User: A histidine stands out among the valines and alanine on one helix of my target, an AraC/XylS-type helix-turn-helix protein from the PVC group of bacteria. How does this nanobody meet that surface?

Target: MTSYGINDNEKSAFAGCSPLRPDTKIRHVEIVARLVERIHQQPGFFQRRGDIAFEALMSPAHFTRVFKSVTGQTPQNHLTEAKKQHSCELLGNPNLRIKQISARCGFVNQNHFSAWFKKQTGQSPSQFRAALRRI

Starting nanobody: QVQLVESGGGLVQAGGSLRLSCGASGTFGYILSMGWYRQASGKQRELVASILINVLEKYADSVKGRFTISRDNAKNTVYLQMNSLKPEDTAVYYCKARGVSYSGTYDYWGQGTQVTVSS

A model of the two together, with the target as the first chain:
Amino acid sequence: MTSYGINDNEKSAFAGCSPLRPDTKIRHVEIVARLVERIHQQPGFFQRRGDIAFEALMSPAHFTRVFKSVTGQTPQNHLTEAKKQHSCELLGNPNLRIKQISARCGFVNQNHFSAWFKKQTGQSPSQFRAALRRI
Amino acid sequence: QVQLVESGGGLVQAGGSLRLSCGASGTFGYILSMGWYRQASGKQRELVASILINVLEKYADSVKGRFTISRDNAKNTVYLQMNSLKPEDTAVYYCKARGVSYSGTYDYWGQGTQVTVSS
């Protein structure tokens, strides 16, 4: 048995088939690709891998294996990178306050966003924005 | 904006091989898929091969078994290994990438690279 899982929603009506059918792999890739698209379009909607796994109608453990087999990353790491990319792009817009960016990225408040952003990038959001303006 | 740069085209004898590569650079979200299209003189652009993320490959029937697509997600680079080339494979080959970000889903195209297969 490989690390690739069978979709939990598939019926066992396919008795006698191997555990990893080509159509199961295709369905898993298509589900993951749609979720990747949603993560990058609405990164603030998701807080952690369980939120994403729910959308996929999979247990968190099964989803993690499927997502990693398709993307090469865990769902949590992928979400973190998407939020980082999104926040950096929004910080480039001088018309958005840090509080607004925090909310769009799904953070409880600005302090949580700032601590998280500094952990991810080495700079506070204000420092990052200031550095962009000097260019 | 995303810039796609193709390389690896050229002139080759029938039965020969070429390897195309295409790198994506610039400001973009996540590159969901990459692929190759071709356009022969006087014809419509047609899909040759595509790869979703770096796993699900699709091929035109005319190239199955001869061409192989692969992708390096870390470098946002797609490759097309073309073996057993035929004169009917002569075309301009275009790289395509589909990217997704908070602002939407966008298709990006390269400038194209000429592949000429002599009989």

Advisor: Every structure and outcome here is a prediction, with no measurement behind it. Numbering runs sequentially along each chain, without an antibody scheme.

The histidine is target H40. Binder Y30 in CDR1 lies against it, and the backbone of binder Y102 in CDR3 hydrogen-bonds to its backbone. CDR2 covers a hydrophobic patch made of target I26, V29, A33 and V70. Each mutant is built on the working design, the best so far, and compared with it.

User: Does V55→M loosen the binder's hold on the target?

Advisor: Yes, the predicted hold is weaker. Binder V55 in CDR2 rests against target V29 and V70, and with methionine no reliable pose emerges. A long, flexible chain may fit between those valines less well than a compact one. V55 stays.

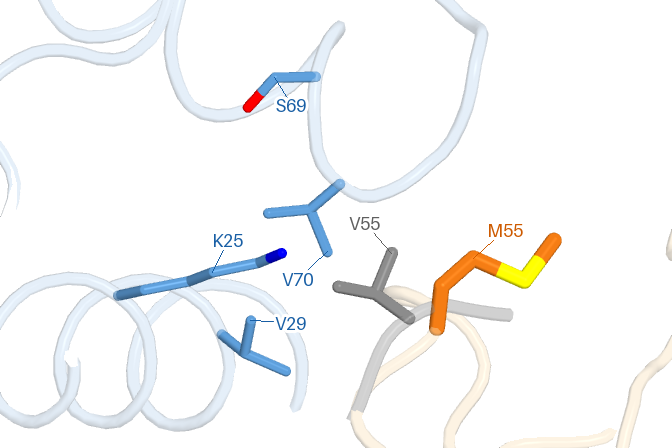
V55→M is laid onto the earlier pose near target K25, V29, S69 and V70, with the old side chain gray, the new one orange and target residues blue. These views use one predicted model apiece and draw its polar contacts as dashes; only those that persist from model to model count as bonds in the text.

User: After V55→L, does binding go down?

Advisor: Yes, predicted binding drops sharply, and the mutant cannot be placed with confidence. Leucine is hydrophobic too, but it reaches farther than valine and branches later. With both longer replacements losing, the space by target V29 and V70 seems to suit a short side chain, so V55 is kept.

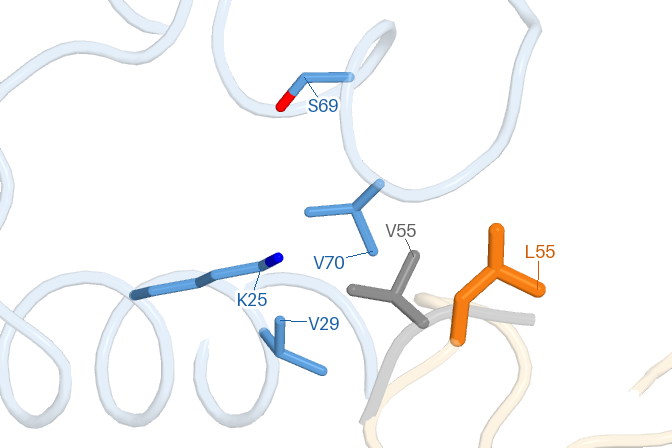
V55→L is laid onto the earlier pose near target K25, V29, S69 and V70.

User: How does G104→I affect the favourability of binding?

Advisor: It goes down in the prediction. Binder G104 in CDR3 only grazes target Q41, and the isoleucine mutant has no dependable pose. A bulky hydrocarbon may sit poorly beside that polar residue, though so faint a contact explains little. Glycine stays.

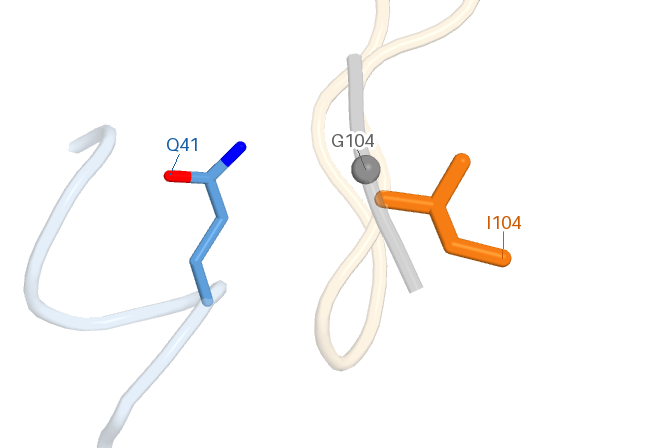
G104→I is shown with target Q41.

User: Does S103→R reduce the hold?

Advisor: No, the modelled hold becomes firmer. Neither serine nor arginine at this CDR3 position touches the target consistently, so the contacts do not explain the gain. R103 joins the working design.

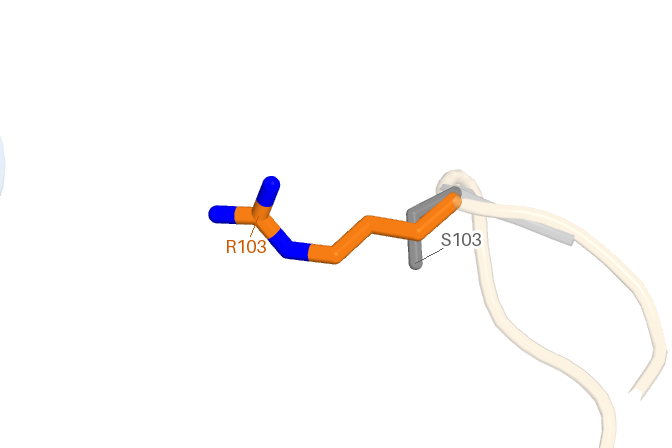
S103→R is shown, with no target residue close enough to draw.

User: Does binding fall after Y102→R + T105→S?

Advisor: Yes, it is predicted to fall a long way. Besides its backbone bond to target H40, binder Y102 lies against target H86, E89 and L90, while binder T105 hydrogen-bonds to target E37 and Q41. The mutant has no trustworthy pose. Arginine lacks the broad aromatic ring, and serine keeps the hydroxyl but loses a methyl that may help orient it. Either could be responsible, and neither is kept.

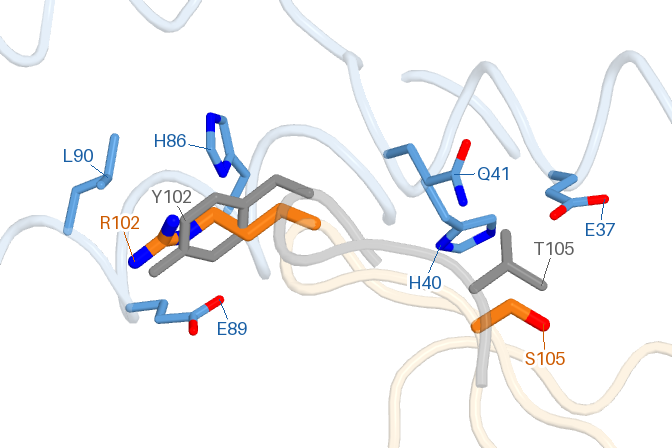
Y102→R + T105→S is shown with target E37, H40, Q41, H86, E89 and L90.

User: What happens to the favourability of binding with I53→G + S101→R?

Advisor: The computed favourability drops steeply, leaving no convincing pose. Binder I53 in CDR2 covers target A33, V70 and T71, whereas binder S101 just brushes target H40 and Q41. Glycine probably leaves a hydrophobic hollow unfilled, but the large arginine could also crowd CDR3. The working design is unchanged.

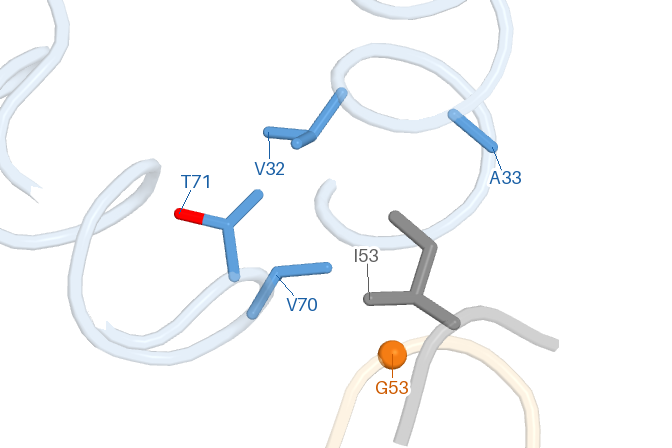
I53→G is shown with target V32, A33, V70 and T71.

User: Is the hold weakened by L32→I + I53→L?

Advisor: No, it is predicted to strengthen. Binder I32 in CDR1 keeps leucine's contacts with target A33 and V36 and adds E37. Binder L53 keeps target A33 and V70 and trades T71 for V32. Elsewhere, binder L56 loses target I26 and binder V100 loses target Q41.

Both swaps preserve size and hydrophobicity while moving a branch point, which suggests a better match of shape to the helix. Their effects cannot be separated, and both are carried forward.

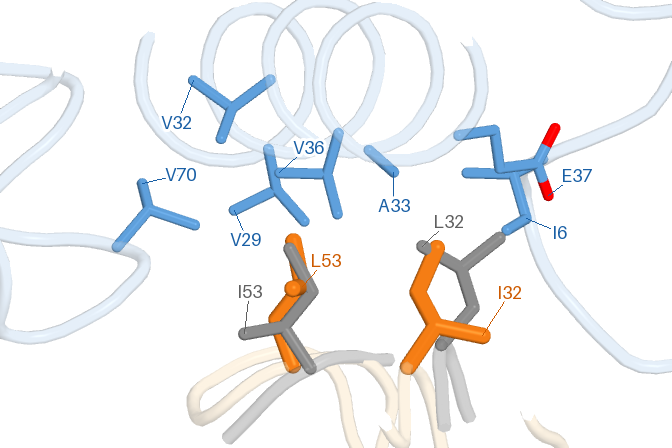
L32→I + I53→L is shown with target I6, V29, V32, A33, V36, E37 and V70.

User: With Y30→S, does binding decline?

Advisor: Yes, the predicted decline is large. The ring of binder Y30 lies against target V36, H40 and H78, and with serine the binder finds no settled position. Serine offers a hydroxyl but almost no surface, so the ring is probably what this spot needs. The mutation is dropped.

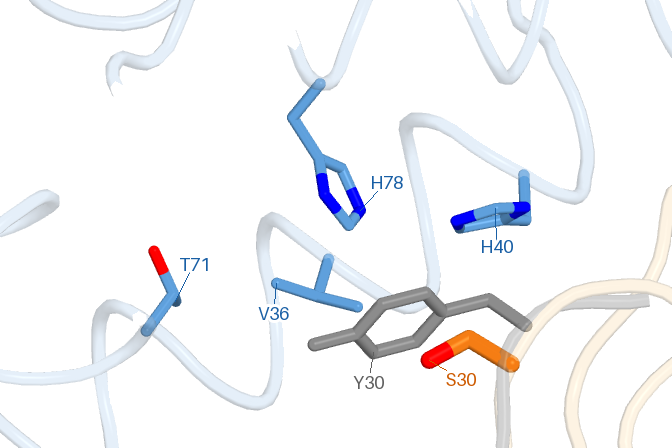
Y30→S is shown with target V36, H40, T71 and H78.

User: How does K58→Q change the favourability of binding?

Advisor: It is essentially unaffected in the model. Binder K58 in CDR2 touches target S3, near the start of that chain. Glutamine makes no lasting contact, while binder L52 picks up target V29. The lysine contact appears to matter little, but with nothing gained overall, K58 remains.

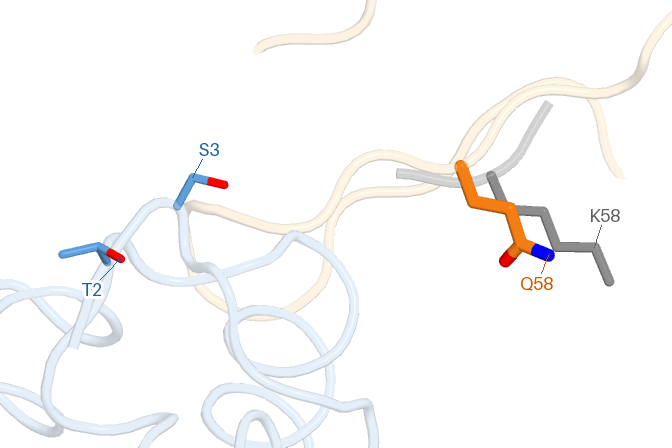
K58→Q is shown with target T2 and S3.

User: Does Y30→F + N54→L lessen the hold?

Advisor: No, the expected hold is firmer. Binder F30 meets target V36, H40 and H78 just as tyrosine does, so the hydroxyl seems dispensable. In CDR2, binder N54 only skims target V70, whereas L54 sits against target V70 and T71 and forms a backbone-to-backbone hydrogen bond with V70. Binder L52 also gains target V29, and framework N73 of the binder hydrogen-bonds to the backbone of target T71.

Leucine may seat the loop more closely on this nonpolar edge, though the credit belongs to the pair. Both enter the working design.

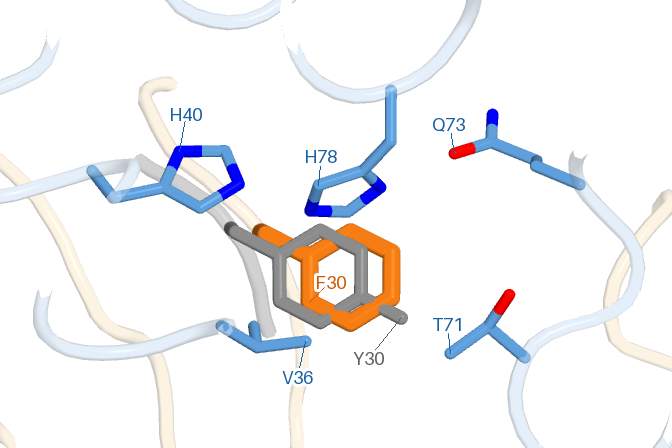
Y30→F is shown with target V36, H40, T71, Q73 and H78.

User: Does binding go down after I32→T + L54→F?

Advisor: Yes, predicted binding goes down. Binder T32 loses target A33 and hardly reaches V36 and E37. Binder F54 keeps target T71 but gives up V70 and its backbone bond. Binder N73 loses its hydrogen bond and binder V55 loses target K25, although binder V100 regains target Q41. Threonine may be too small and polar, or the ring too bulky. Neither is adopted.

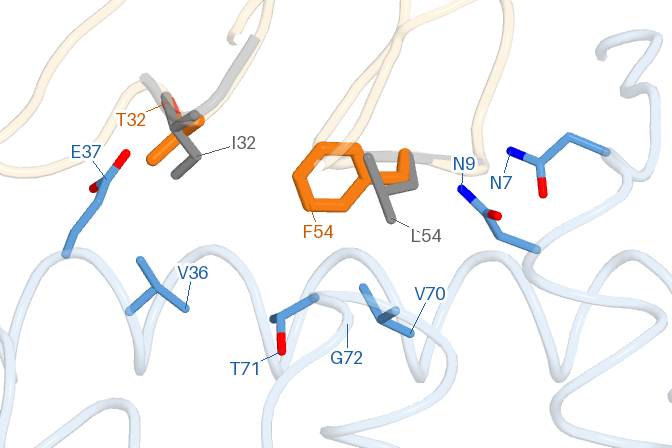
I32→T + L54→F is shown with target N7, N9, V36, E37, V70, T71 and G72.

User: How favourable is binding with F28→H + F30→R?

Advisor: Much less so, by prediction, and no reliable pose is found. Binder F28 in CDR1 has only a glancing contact with target Q85, while binder F30 fills the space by target V36, H40 and H78. Putting a charge in that partly hydrophobic spot is the likelier cause, though it is not isolated. Both phenylalanines stay.

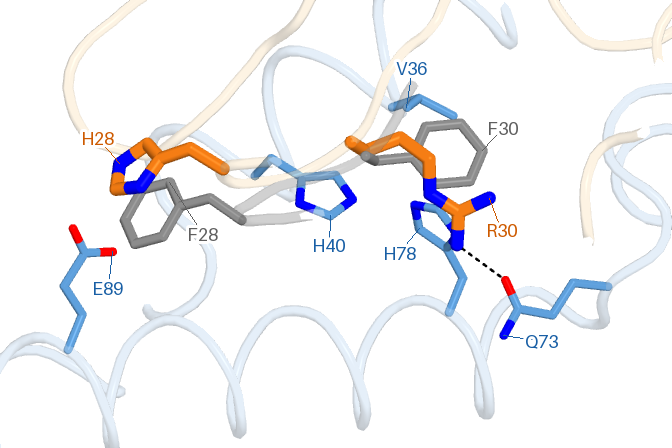
F28→H + F30→R is shown with target V36, H40, Q73, H78 and E89.

User: Does L52→I + L54→R reduce the hold?

Advisor: Yes, the modelled hold is reduced. Binder I52 in CDR2 keeps target V29 but loses A33. Binder R54 retains the backbone bond and leucine's contacts and also reaches target G72, while binder V100 gains target Q41. Extra contacts evidently need not help: the uncovered alanine, or a charge beside target V70, may cost more. Both leucines remain.

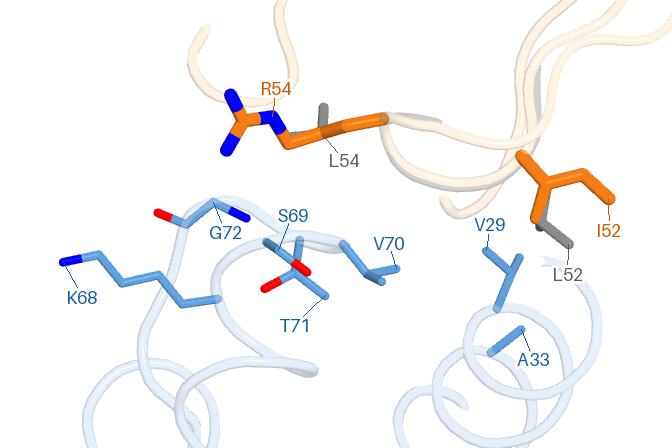
L52→I + L54→R is shown with target V29, A33, K68, S69, V70, T71 and G72.

User: After F30→Y + S101→G, is binding lower?

Advisor: Yes, it is computed to be lower. Binder Y30 touches the same target V36, H40 and H78, and binder G101 is as marginal as serine beside target H40 and Q41, yet the pose shifts. The contacts leave this unexplained. The restored hydroxyl or a floppier CDR3 could be involved, and neither mutation is kept.

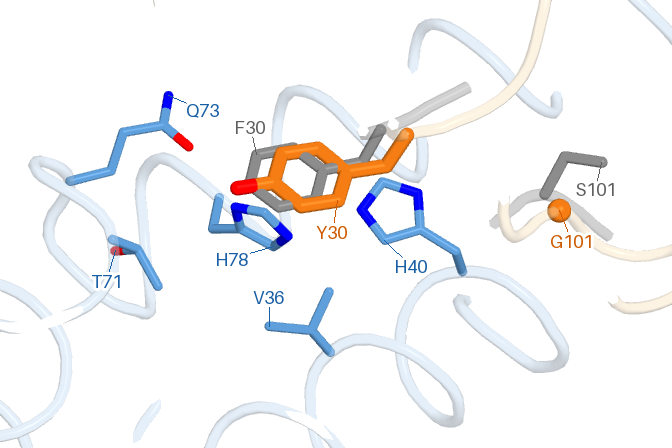
F30→Y + S101→G is shown with target V36, H40, T71, Q73 and H78.

User: What does F30→K + L54→I do to the favourability of binding?

Advisor: It falls greatly in the prediction. Binder K30 and I54 keep the same target partners, including the backbone bond to V70. Binder I32 loses target A33 and binder N73 loses its hydrogen bond, while binder L53 gains target T71 and binder V100 gains target Q41. A thin, charged lysine can plausibly touch the same residues without replacing a flat ring, though isoleucine may contribute to the loss. The working design stands.

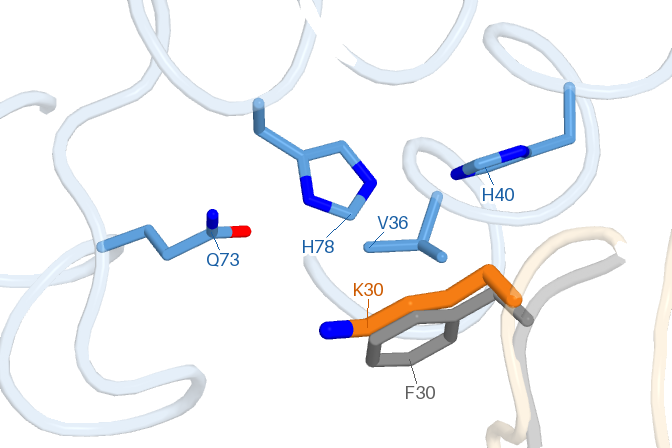
F30→K is shown with target V36, H40, Q73 and H78.

User: Does F28→S + G104→T weaken the hold?

Advisor: No, the predicted hold is about the same. Binder S28 gives up the faint contact with target Q85, and binder T104 grazes target Q41 as glycine does. The backbone bond to target H40 passes from binder Y102 to R103. Binder F30 loses target H40 and binder V100 loses target E37, while binder L53 gains target T71 and binder Y102 gains target P43. These exchanges seem to balance, and neither mutation is carried forward.

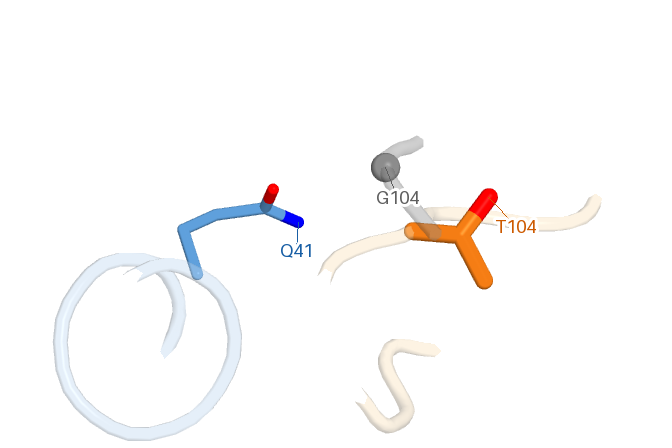
G104→T is shown with target Q41.

User: Does binding drop with F30→L + L54→V?

Advisor: Yes, it is expected to drop heavily, with no credible pose. Leucine is hydrophobic but offers no flat face to target H40 and H78, and the shorter valine may cover target V70 and T71 less fully. The loss cannot be assigned to one alone, and both are discarded.

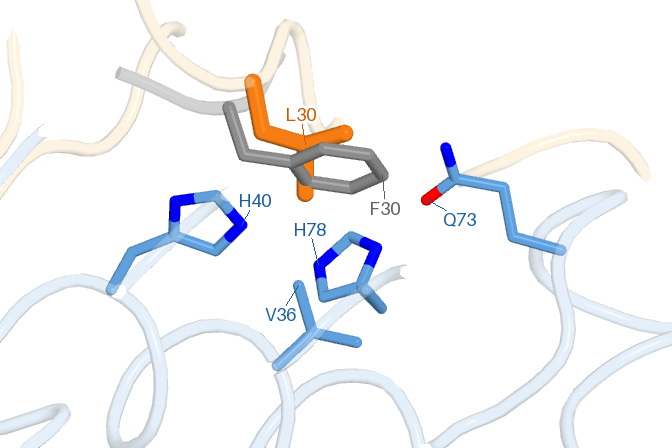
F30→L is shown with target V36, H40, Q73 and H78.

User: Which design comes out best overall?

Advisor: The one carrying Y30→F + L32→I + I53→L + N54→L + S103→R. Its predicted binding is far better than the start's, with moderate confidence in the modelled interface.

Final nanobody: QVQLVESGGGLVQAGGSLRLSCGASGTFGFIISMGWYRQASGKQRELVASILLLVLEKYADSVKGRFTISRDNAKNTVYLQMNSLKPEDTAVYYCKARGVSYRGTYDYWGQGTQVTVSS

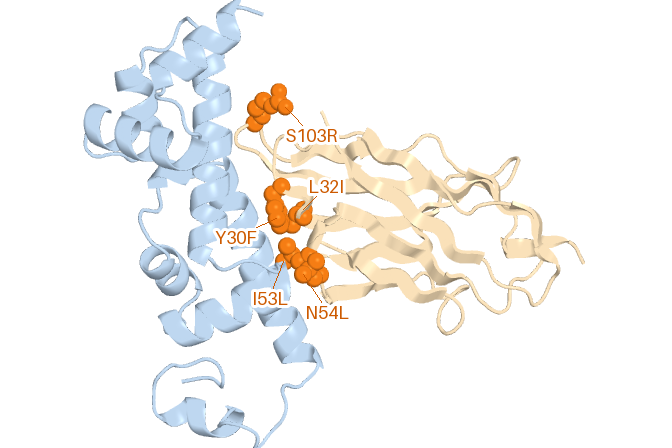
The whole final complex is shown with the target pale blue, the binder pale orange and the side chains that differ from the start as orange spheres.

User: So what does this target want from a binder?

Advisor: The predictions favor an aromatic ring at binder position 30, against target V36, H40 and H78. Every mutant without one fares much worse, although only serine is tried alone.

They also favor medium-sized aliphatic side chains over the hydrophobic patch: binder I32 by target A33 and V36, leucines at 52, 53, 54 and 56 across target I26, V29, V32, A33 and V70, and a short valine at 55. Hydrogen bonds edge this patch, from the binder's L54 backbone and N73 to the backbone of target V70 and T71.

In CDR3, they favor keeping binder V100 and Y102 around target H40, along with R103, whose benefit is unexplained. Binder positions 28 and 58 look more forgiving.

The predictions argue against longer side chains at binder 55, isoleucine at 104, and small or charged residues at 30. Less certainly, since the evidence comes from paired mutations, they discourage glycine at 53, threonine at 32, arginine at 102 and departures from leucine at 52 and 54.